# Fitting a nanobody to a charged kinase surface

How can a binder grip a surface where acidic and basic side chains lie among nonpolar ones? Covering nonpolar groups tends to help binding, but covering a charge strips away its water, a cost that a well-placed partner must repay. The target posing this problem is a protein kinase domain-containing protein from Aspergillus.

Target sequence: MWSFNLEGRVITLGGRKLRIQEQLTEVLDLELGERSLLLKARNLESQALSLIRMRYQLDPRGFEMDTEEAKREVREIAENEFLHECDVIKLLGDAGLGPRYADHFMCWQPSWMPFPGGYGHFLVMAVPPGENLDEINDELTDRQLDGILTQLARILELLRKNGHRLIDQHPSYLNYDVGTKKLYLVDLTHLRGTDPASKTSFPIDEESPYVETFNIWRAPYRKPQERPKEASKAPPRSGDKSAGKKSSDQPTKKENRPPWRP

Starting nanobody: QVQLQESGGGLVQAGGSLRLSCAVSGIIYRIPGGYWYRQAPGKQRELVAIIMRQGRADYADSAKGRFTISRDNTKNTVYLQMDNLKPEDTAVYYCNAERLRRNYWGQGTQVTVSS

Modelled complex:
Amino acid sequence: MWSFNLEGRVITLGGRKLRIQEQLTEVLDLELGERSLLLKARNLESQALSLIRMRYQLDPRGFEMDTEEAKREVREIAENEFLHECDVIKLLGDAGLGPRYADHFMCWQPSWMPFPGGYGHFLVMAVPPGENLDEINDELTDRQLDGILTQLARILELLRKNGHRLIDQHPSYLNYDVGTKKLYLVDLTHLRGTDPASKTSFPIDEESPYVETFNIWRAPYRKPQERPKEASKAPPRSGDKSAGKKSSDQPTKKENRPPWRP
Amino acid sequence: QVQLQESGGGLVQAGGSLRLSCAVSGIIYRIPGGYWYRQAPGKQRELVAIIMRQGRADYADSAKGRFTISRDNTKNTVYLQMDNLKPEDTAVYYCNAERLRRNYWGQGTQVTVSS
């Protein structure tokens, strides 16, 4: 179960009152002493649904942070990693490949959070179309799965070209809209920086281990070299050819952070 | 204090084999995926092989079919088996480890392939 459960709670972000309807993830980062959540919430005035990325500091005494220099370095890394996620959400959203960015807040935790006075970082996004791929994977045809692999490779290659990578892979990080046949990358908990120079990272295509390790392909005995071709009533739709549309990477400005408000 | 120790380099004739080792020590929660890079004189350091946390590997085009990356979690060691070596494989080979978003490099091990 969740170490810190927010379901049903009303929180206030930038004057918006949001009810947390569902807590989707909870991940502990032992190096940063940080917990990361993905939440689905409803604006109590507009009734609009949002995704919220929350990253919050835990008590540093439980982690390897024994000097003020180490604590300061970890805070700076945490801020930079959060701002990188904001930038990547903008990149993906502008390309129609992820949630649309709405807003972000960098605050201090109030008394009801696990480490009052520690940092709390919140990213607000629109909910993308489709359903969690891990929940619907077994219902998809081989042609839908092939189309998903093509789109996934394109998304991951876009990230790599822009200096980003995922250090973990799982189908639960993705939404797939069966009606439009579009794939979205939603969960960036495991996003990290990478050197965008072409000599320091391998290009990503459908056969890349970075795609394969998402484990969205059917069982290996169905796929080793060539899968048996079962009858399909429709030819696979070719993926779109819009490779790597780029928008400008504007760094997210960070000023004096306001105190957190519930 | 992550410390890396590369070993296994040396002089070998074309067509020969070498096995490189990278022992990783210090405060780490777990061996992450492993990386091998090389740098020839006057050239930019380049990625040669990667092994992911899940155990899958990928290689530079110049290394595919000839090099094999592997790891031994009980020894905190990453290996690069290099077969059918060519003179253009001559370089200093480095392994890499990451802690707190910082990359740590060993001193490198020289591989020299004579024709």

Every complex here is modelled, and every binding outcome is predicted from those models rather than measured.

Numbering is sequential along each chain, not by an antibody scheme. Target residues are labelled as such, and all others are the binder's. Each step mutates the parent sequence, the best design so far.

## Step 1

G33 in CDR1 has no stable contact, while R56 in CDR2 forms a salt bridge with target E212 and rests against target T213. What do G33N and R56A do?

Prediction: The modelled interface improves greatly, and both mutations carry forward. The binder shifts, setting A56 against target P209, while N33 grazes target I167. R30 gains a salt bridge to target D168, and Y35 switches its hydrogen bond from target R165 to target Y210. Removing the long arginine may allow a better overall fit, though neither mutation is tested alone.

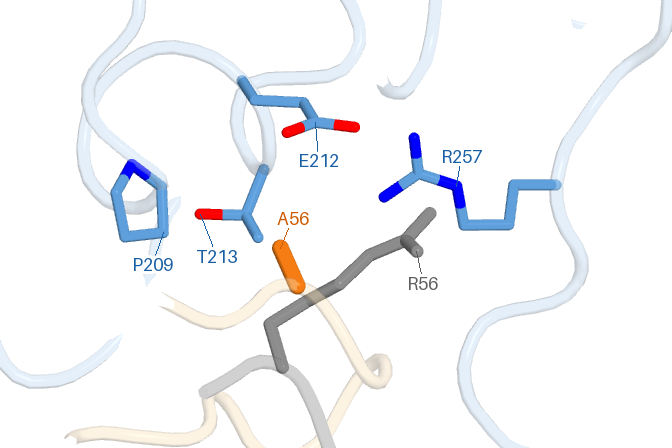
R56A with target P209, E212 and T213, showing the old side chain in gray, the new in orange and target residues in blue. In every panel, a dashed line is a polar contact in that particular model; the text follows the consensus of the predictions, so the two can differ.

## Step 2

R30 in CDR1 pairs with target D168 and hydrogen-bonds to the backbone of target I167. D58 in CDR2 lies against target F202 and P209. How do R30G and D58S fare?

Prediction: Predicted affinity decreases sharply, so the parent sequence stays. In a different pose, G30 has no lasting contact, and S58 hydrogen-bonds to target E212 but leaves target F202. Losing either the arginine's bonds or the aromatic contact could be responsible.

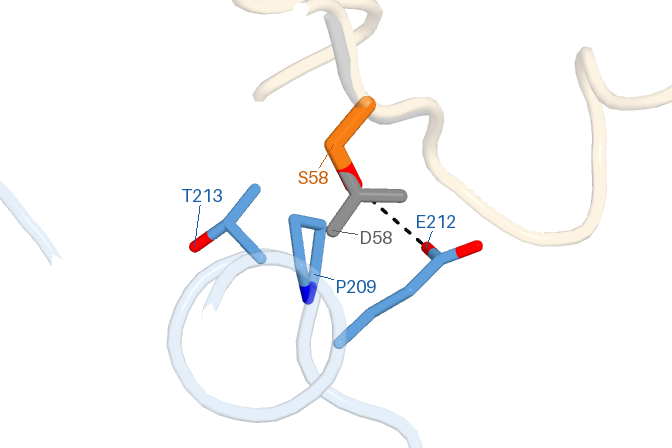
D58S near target P209, E212 and T213, with the old binder overlaid on the new pose.

## Step 3

In CDR2, M52 nestles against target P209, Y210 and T213, while A57 only brushes target P209. What follows from M52D and A57G?

Prediction: The pair is strongly disfavored by the calculation and is dropped. No reliable pose emerges. Aspartate probably suits this largely nonpolar patch poorly, since its charge needs water or a partner, and glycine may loosen the backbone.

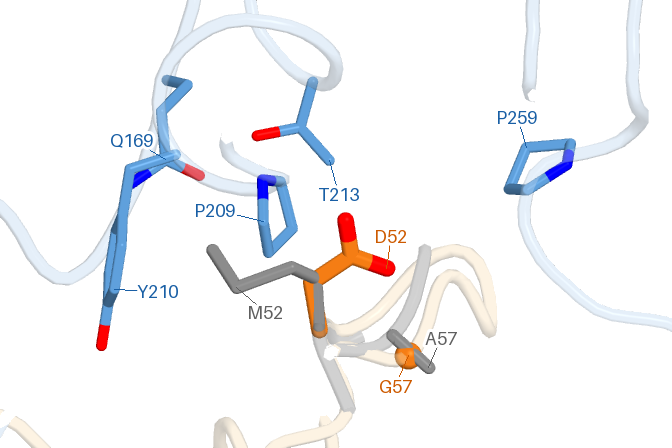
M52D and A57G overlaid on the parent pose, near target P209, Y210 and T213.

## Step 4

R30 still holds target I167 and D168, and Y59 in CDR2 skims target F202. What happens with R30G and Y59R?

Prediction: Predicted affinity is about unchanged, and the parent sequence remains. G30 gives up the arginine's contacts, R59 stays peripheral, and a shift brings L100 and R102 against target E31. R30 thus appears replaceable, which casts suspicion on D58S in step 2.

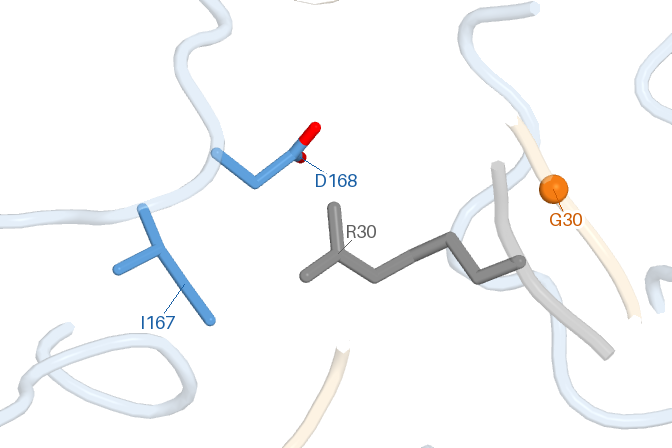
R30G beside target I167 and D168.

## Step 5

D58 contacts target F202 and P209, while R99 in CDR3 sits near another positive charge, target R192. How does the model treat D58Q and R99T?

Prediction: The variant is more likely to bind, by the model, and becomes the parent sequence. Q58 keeps both contacts, and T99 hydrogen-bonds to target E31. In the shifted pose, E98 gains a salt bridge to target R192. Relief of charge repulsion is a plausible cause, and a neutral amide may also suit the nonpolar surface at position 58.

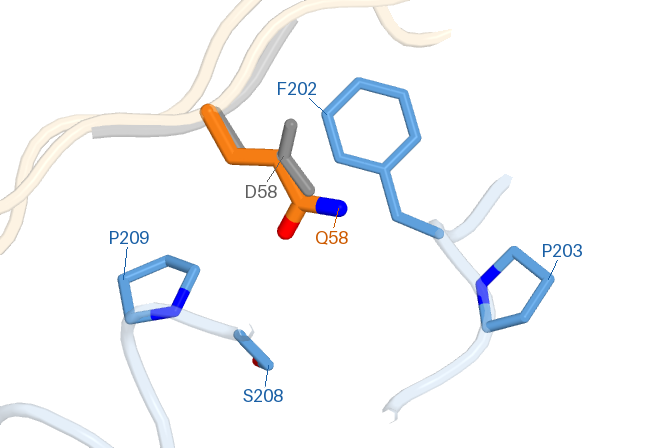
D58Q beside target F202 and P209.

## Step 6

M52 lies on target P209 and Y210. L100 in CDR3 touches target I167 and H190, and its backbone bonds to target R192. What is expected of M52W and L100Y?

Prediction: They are expected to reduce affinity greatly and are discarded. The model cannot place this binder with confidence. One or both aromatic rings may be too bulky for the space available.

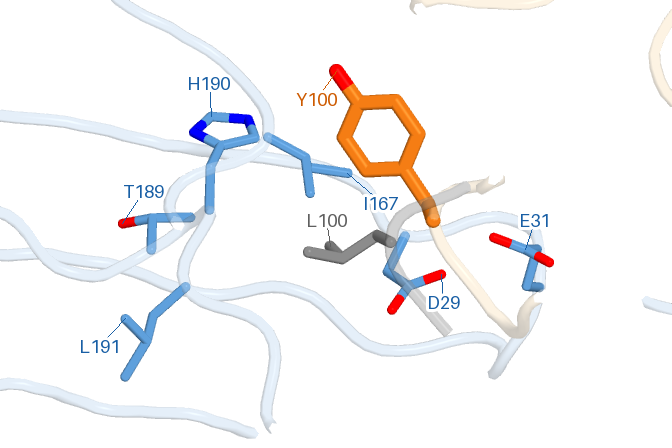
L100Y overlaid on the parent pose, near target E31, I167 and H190.

## Step 7

R30 bonds to target D168 and the backbone of target I167, whereas P32, also in CDR1, has no consistent partner. What do R30Y and P32K bring?

Prediction: Predicted affinity increases, and both mutations are kept. Y30 hydrogen-bonds to the backbone of target L28, while K32 settles against target I167 and D168. As the binder shifts, Q54 bonds to target N215 and the backbone of target Q169, although N33 and Y35 each lose a hydrogen bond. Lysine may take over arginine's role beside the acid while tyrosine adds a separate anchor.

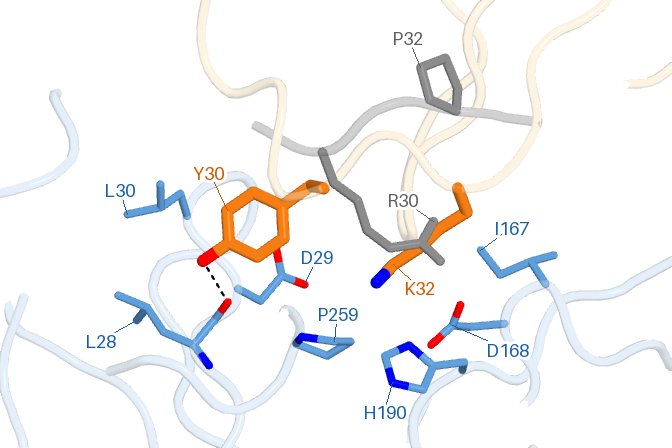
R30Y and P32K with target L28, I167 and D168.

## Step 8

N33 lightly touches target R165 and I167, and I50 in CDR2 grazes target T200, F202 and Y210. What is the effect of N33G and I50T?

Prediction: By the model, this variant is far less likely to bind, and it is set aside. It has no dependable pose, and the faint original contacts do not explain so large a loss. These residues might support the shape of their loops.

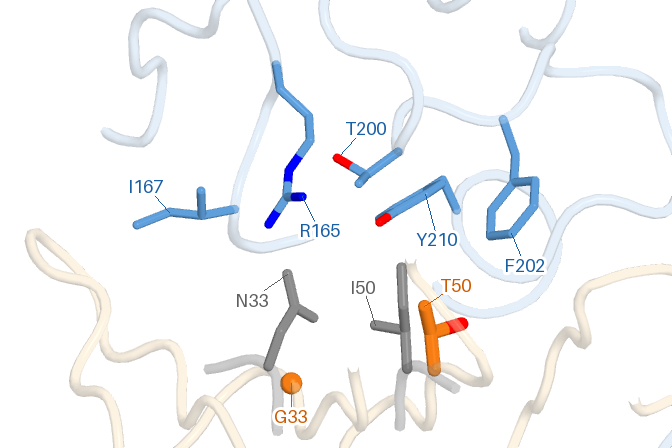
I50T and N33G with target R165, I167, F202 and Y210.

## Step 9

I27 in CDR1 just reaches target L30, and R102 in CDR3 brushes target E31 and R192. How do I27V and R102K compare with the parent sequence?

Prediction: The calculation has no clear preference, so neither is adopted. V27 makes no regular contact, and K102 keeps the same light ones. Conservative changes at the rim of the interface seem to be tolerated here.

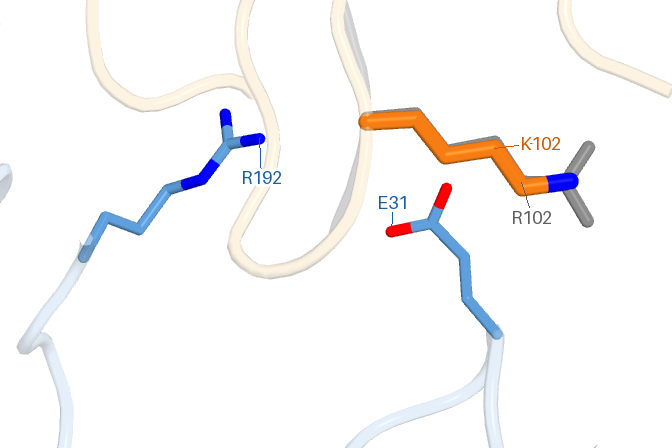
R102K beside target E31 and R192.

## Step 10

Q54 in CDR2 hydrogen-bonds to target N215 and the backbone of target Q169, and Q58 covers target F202 and P209. What results from Q54S and Q58D?

Prediction: The modelled interface deteriorates badly, and both glutamines stay. S54 bonds to target T213 instead, while D58 and framework residue L47 lose contact with target F202. Serine is probably too short to reach glutamine's partners, and a charge at 58 may add to the cost.

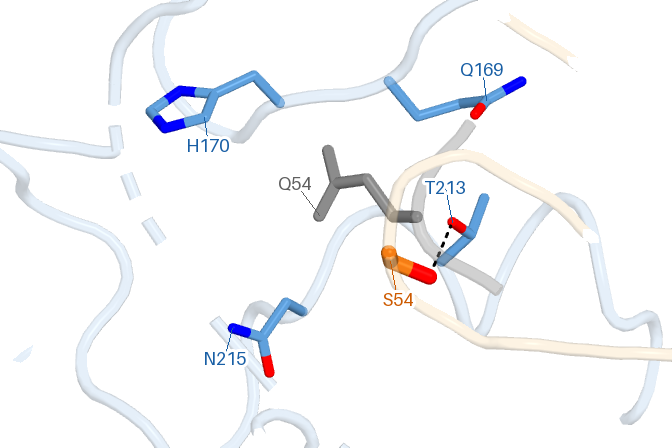
Q54S with target Q169, T213 and N215.

## Step 11

I27 skims target L30. T99 hydrogen-bonds to target E31 and, through its own backbone, to target R192. Where do I27L and T99I lead?

Prediction: A large decrease in predicted affinity rules the pair out. Neither new residue keeps a stable contact, and the shifted binder loses both Q54 hydrogen bonds. Isoleucine is branched like threonine but larger and without a hydroxyl, which makes T99I the likelier cause.

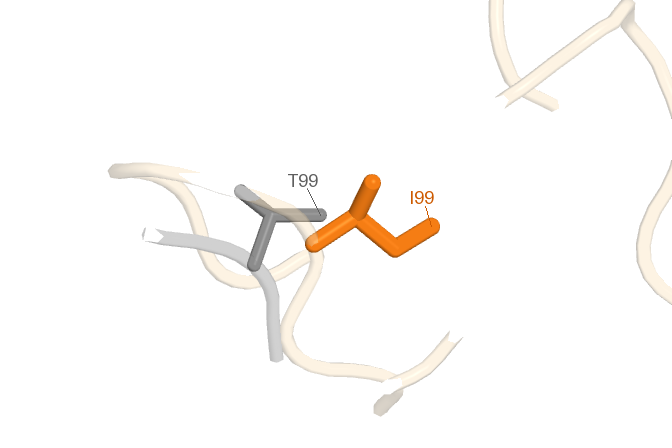
T99I with the old binder overlaid on the new pose and no target residue near enough to draw.

## Step 12

Q54 links target Q169 and N215, while R102 lies loosely by target E31 and R192. What do Q54S and R102A do together?

Prediction: The calculation strongly disfavors them, leaving the parent sequence in place. No trustworthy pose is found. A second setback involving Q54S suggests that glutamine's reach matters, though the lost charge at 102 may contribute.

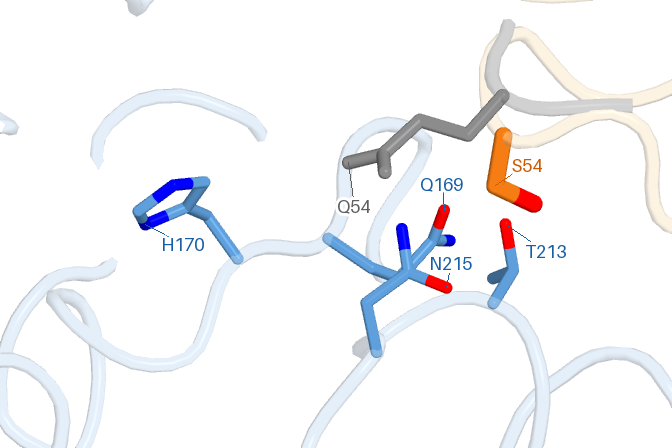
Q54S overlaid on the parent pose, near target Q169, H170 and N215.

## Step 13

Y30 hydrogen-bonds to the backbone of target L28, and R102 grazes target E31 and R192. How do Y30F and R102Q fare?

Prediction: Binding becomes much less likely, by the model, and neither is kept. The binder's placement is uncertain. Phenylalanine lacks the hydroxyl that presumably makes tyrosine's bond, but its effect cannot be separated from that of neutralizing position 102.

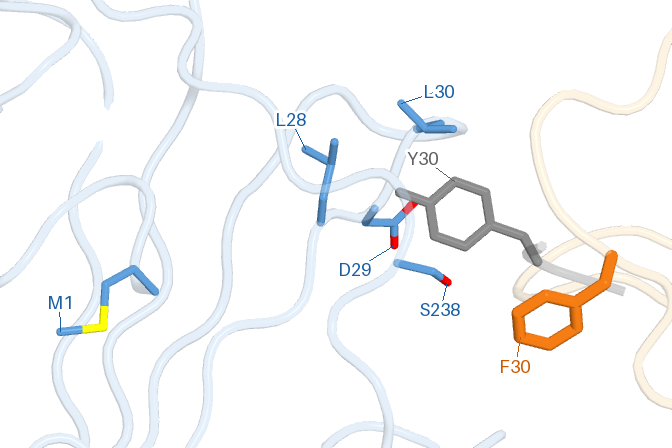
Y30F with target L28, D29 and L30.

## Step 14

K32 rests on target I167 and D168, and R102 makes slight contact with target E31 and R192. What comes of K32Y and R102G?

Prediction: The pair is expected to reduce affinity and is not retained. Y32 keeps lysine's neighbors and adds a hydrogen bond to target H190, while G102 only brushes target R192. However, the pose shifts, parting Q54 from target N215 and A56 from target P209. Those losses, or the removal of two positive charges near target acids, may outweigh the new bonds.

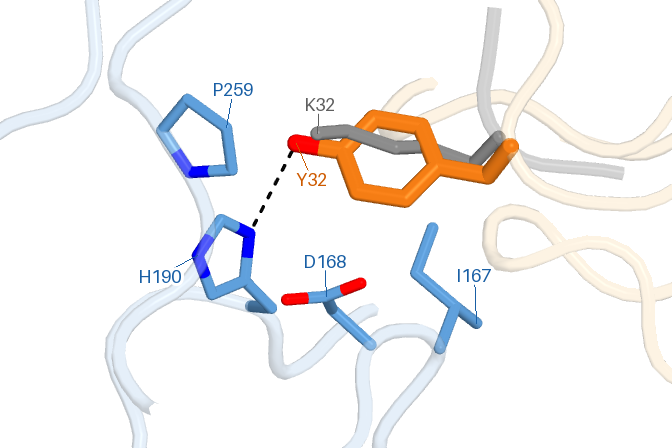
K32Y with target I167, D168 and H190.

## Step 15

I27 lightly meets target L30. L100 leans on target H190, with its backbone bonded to target R192. What happens with I27K and L100I?

Prediction: Predicted affinity decreases steeply, and the parent sequence stands. K27 grazes target E64, and I100 keeps the backbone bond but moves from target H190 to target I167. Branching nearer the backbone may spoil the fit, although these modest changes do not fully explain the loss.

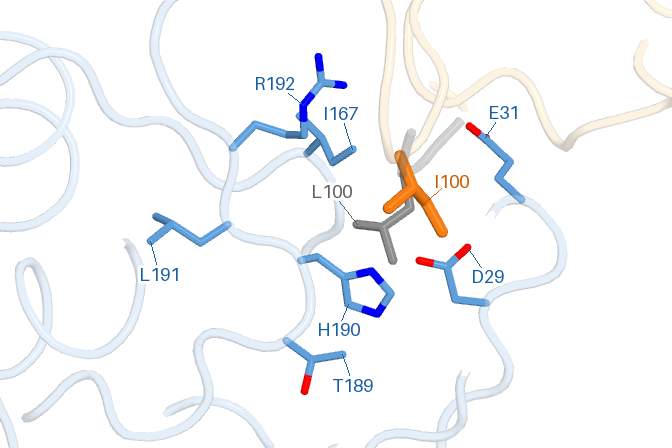
L100I with target I167, H190 and R192.

## Step 16

Y30 bonds to the backbone of target L28, and A56 fits against target P209 and T213. What is the effect of Y30F and A56Y?

Prediction: The modelled interface deteriorates, so both are dropped. F30 rests on target L30 without the hydrogen bond, and Y56 contacts target E212 and T213 but leaves target P209. The missing hydroxyl, the added bulk at 56, or both could account for this.

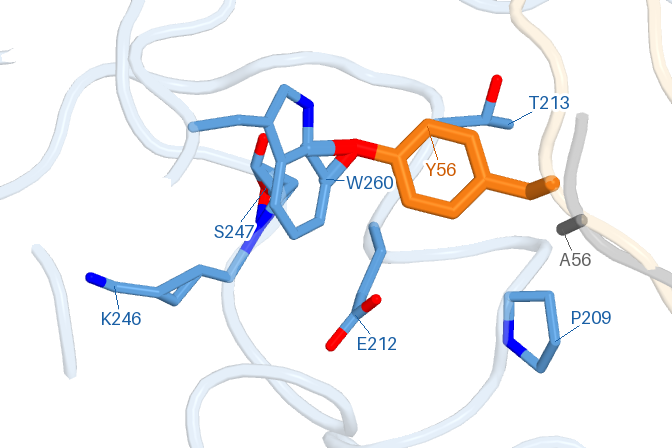
A56Y with target P209, E212 and T213.

## What this target wants

The best design comes from step 7 and carries R30Y, P32K, G33N, R56A, D58Q and R99T. Its interface is modelled with confidence, and its predicted affinity is far above that of the start.

Final sequence: QVQLQESGGGLVQAGGSLRLSCAVSGIIYYIKNGYWYRQAPGKQRELVAIIMRQGAAQYADSAKGRFTISRDNTKNTVYLQMDNLKPEDTAVYYCNAETLRRNYWGQGTQVTVSS

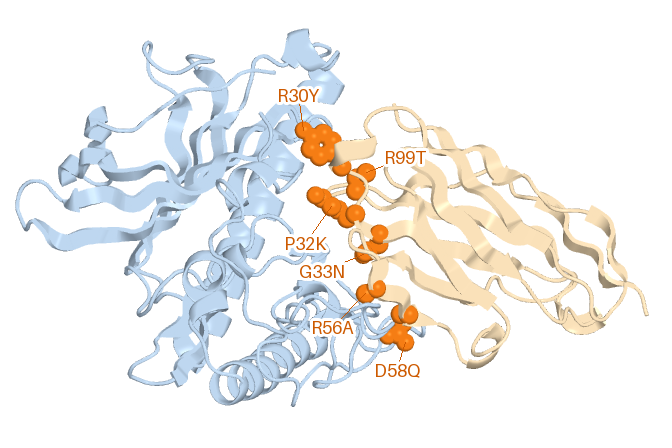
The final complex, with the target in pale blue, the binder in pale orange and side chains that differ from the start as orange spheres.

Because mutations come in pairs, preferences at single positions are inferences. In CDR1, the predictions favor a hydrogen-bonding tyrosine at 30 for the backbone of target L28, and lysine at 32 beside target D168.

In CDR2, they favor flexible, nonpolar M52, small A56 and neutral Q58 over the patch formed by target F202, P209, Y210 and T213, with framework L47 alongside. Position 54 appears to need a long polar side chain to reach target Q169 and N215, while R53 pairs with target D168.

In CDR3, they favor small, polar T99 at target E31 and leucine at 100 against target H190. Two charges, never mutated here, flank them: E98 pairs with target R165 and R192, and R101 with target D29, E34 and E81.

The predictions argue against an acid or a large ring at 52, a shorter side chain at 54 or 58, bulk at 56, reshaping L100, and losing the hydroxyl at 30 or 99. They also favor keeping N33, I50 and a positive charge at 102, even though these residues make little direct contact.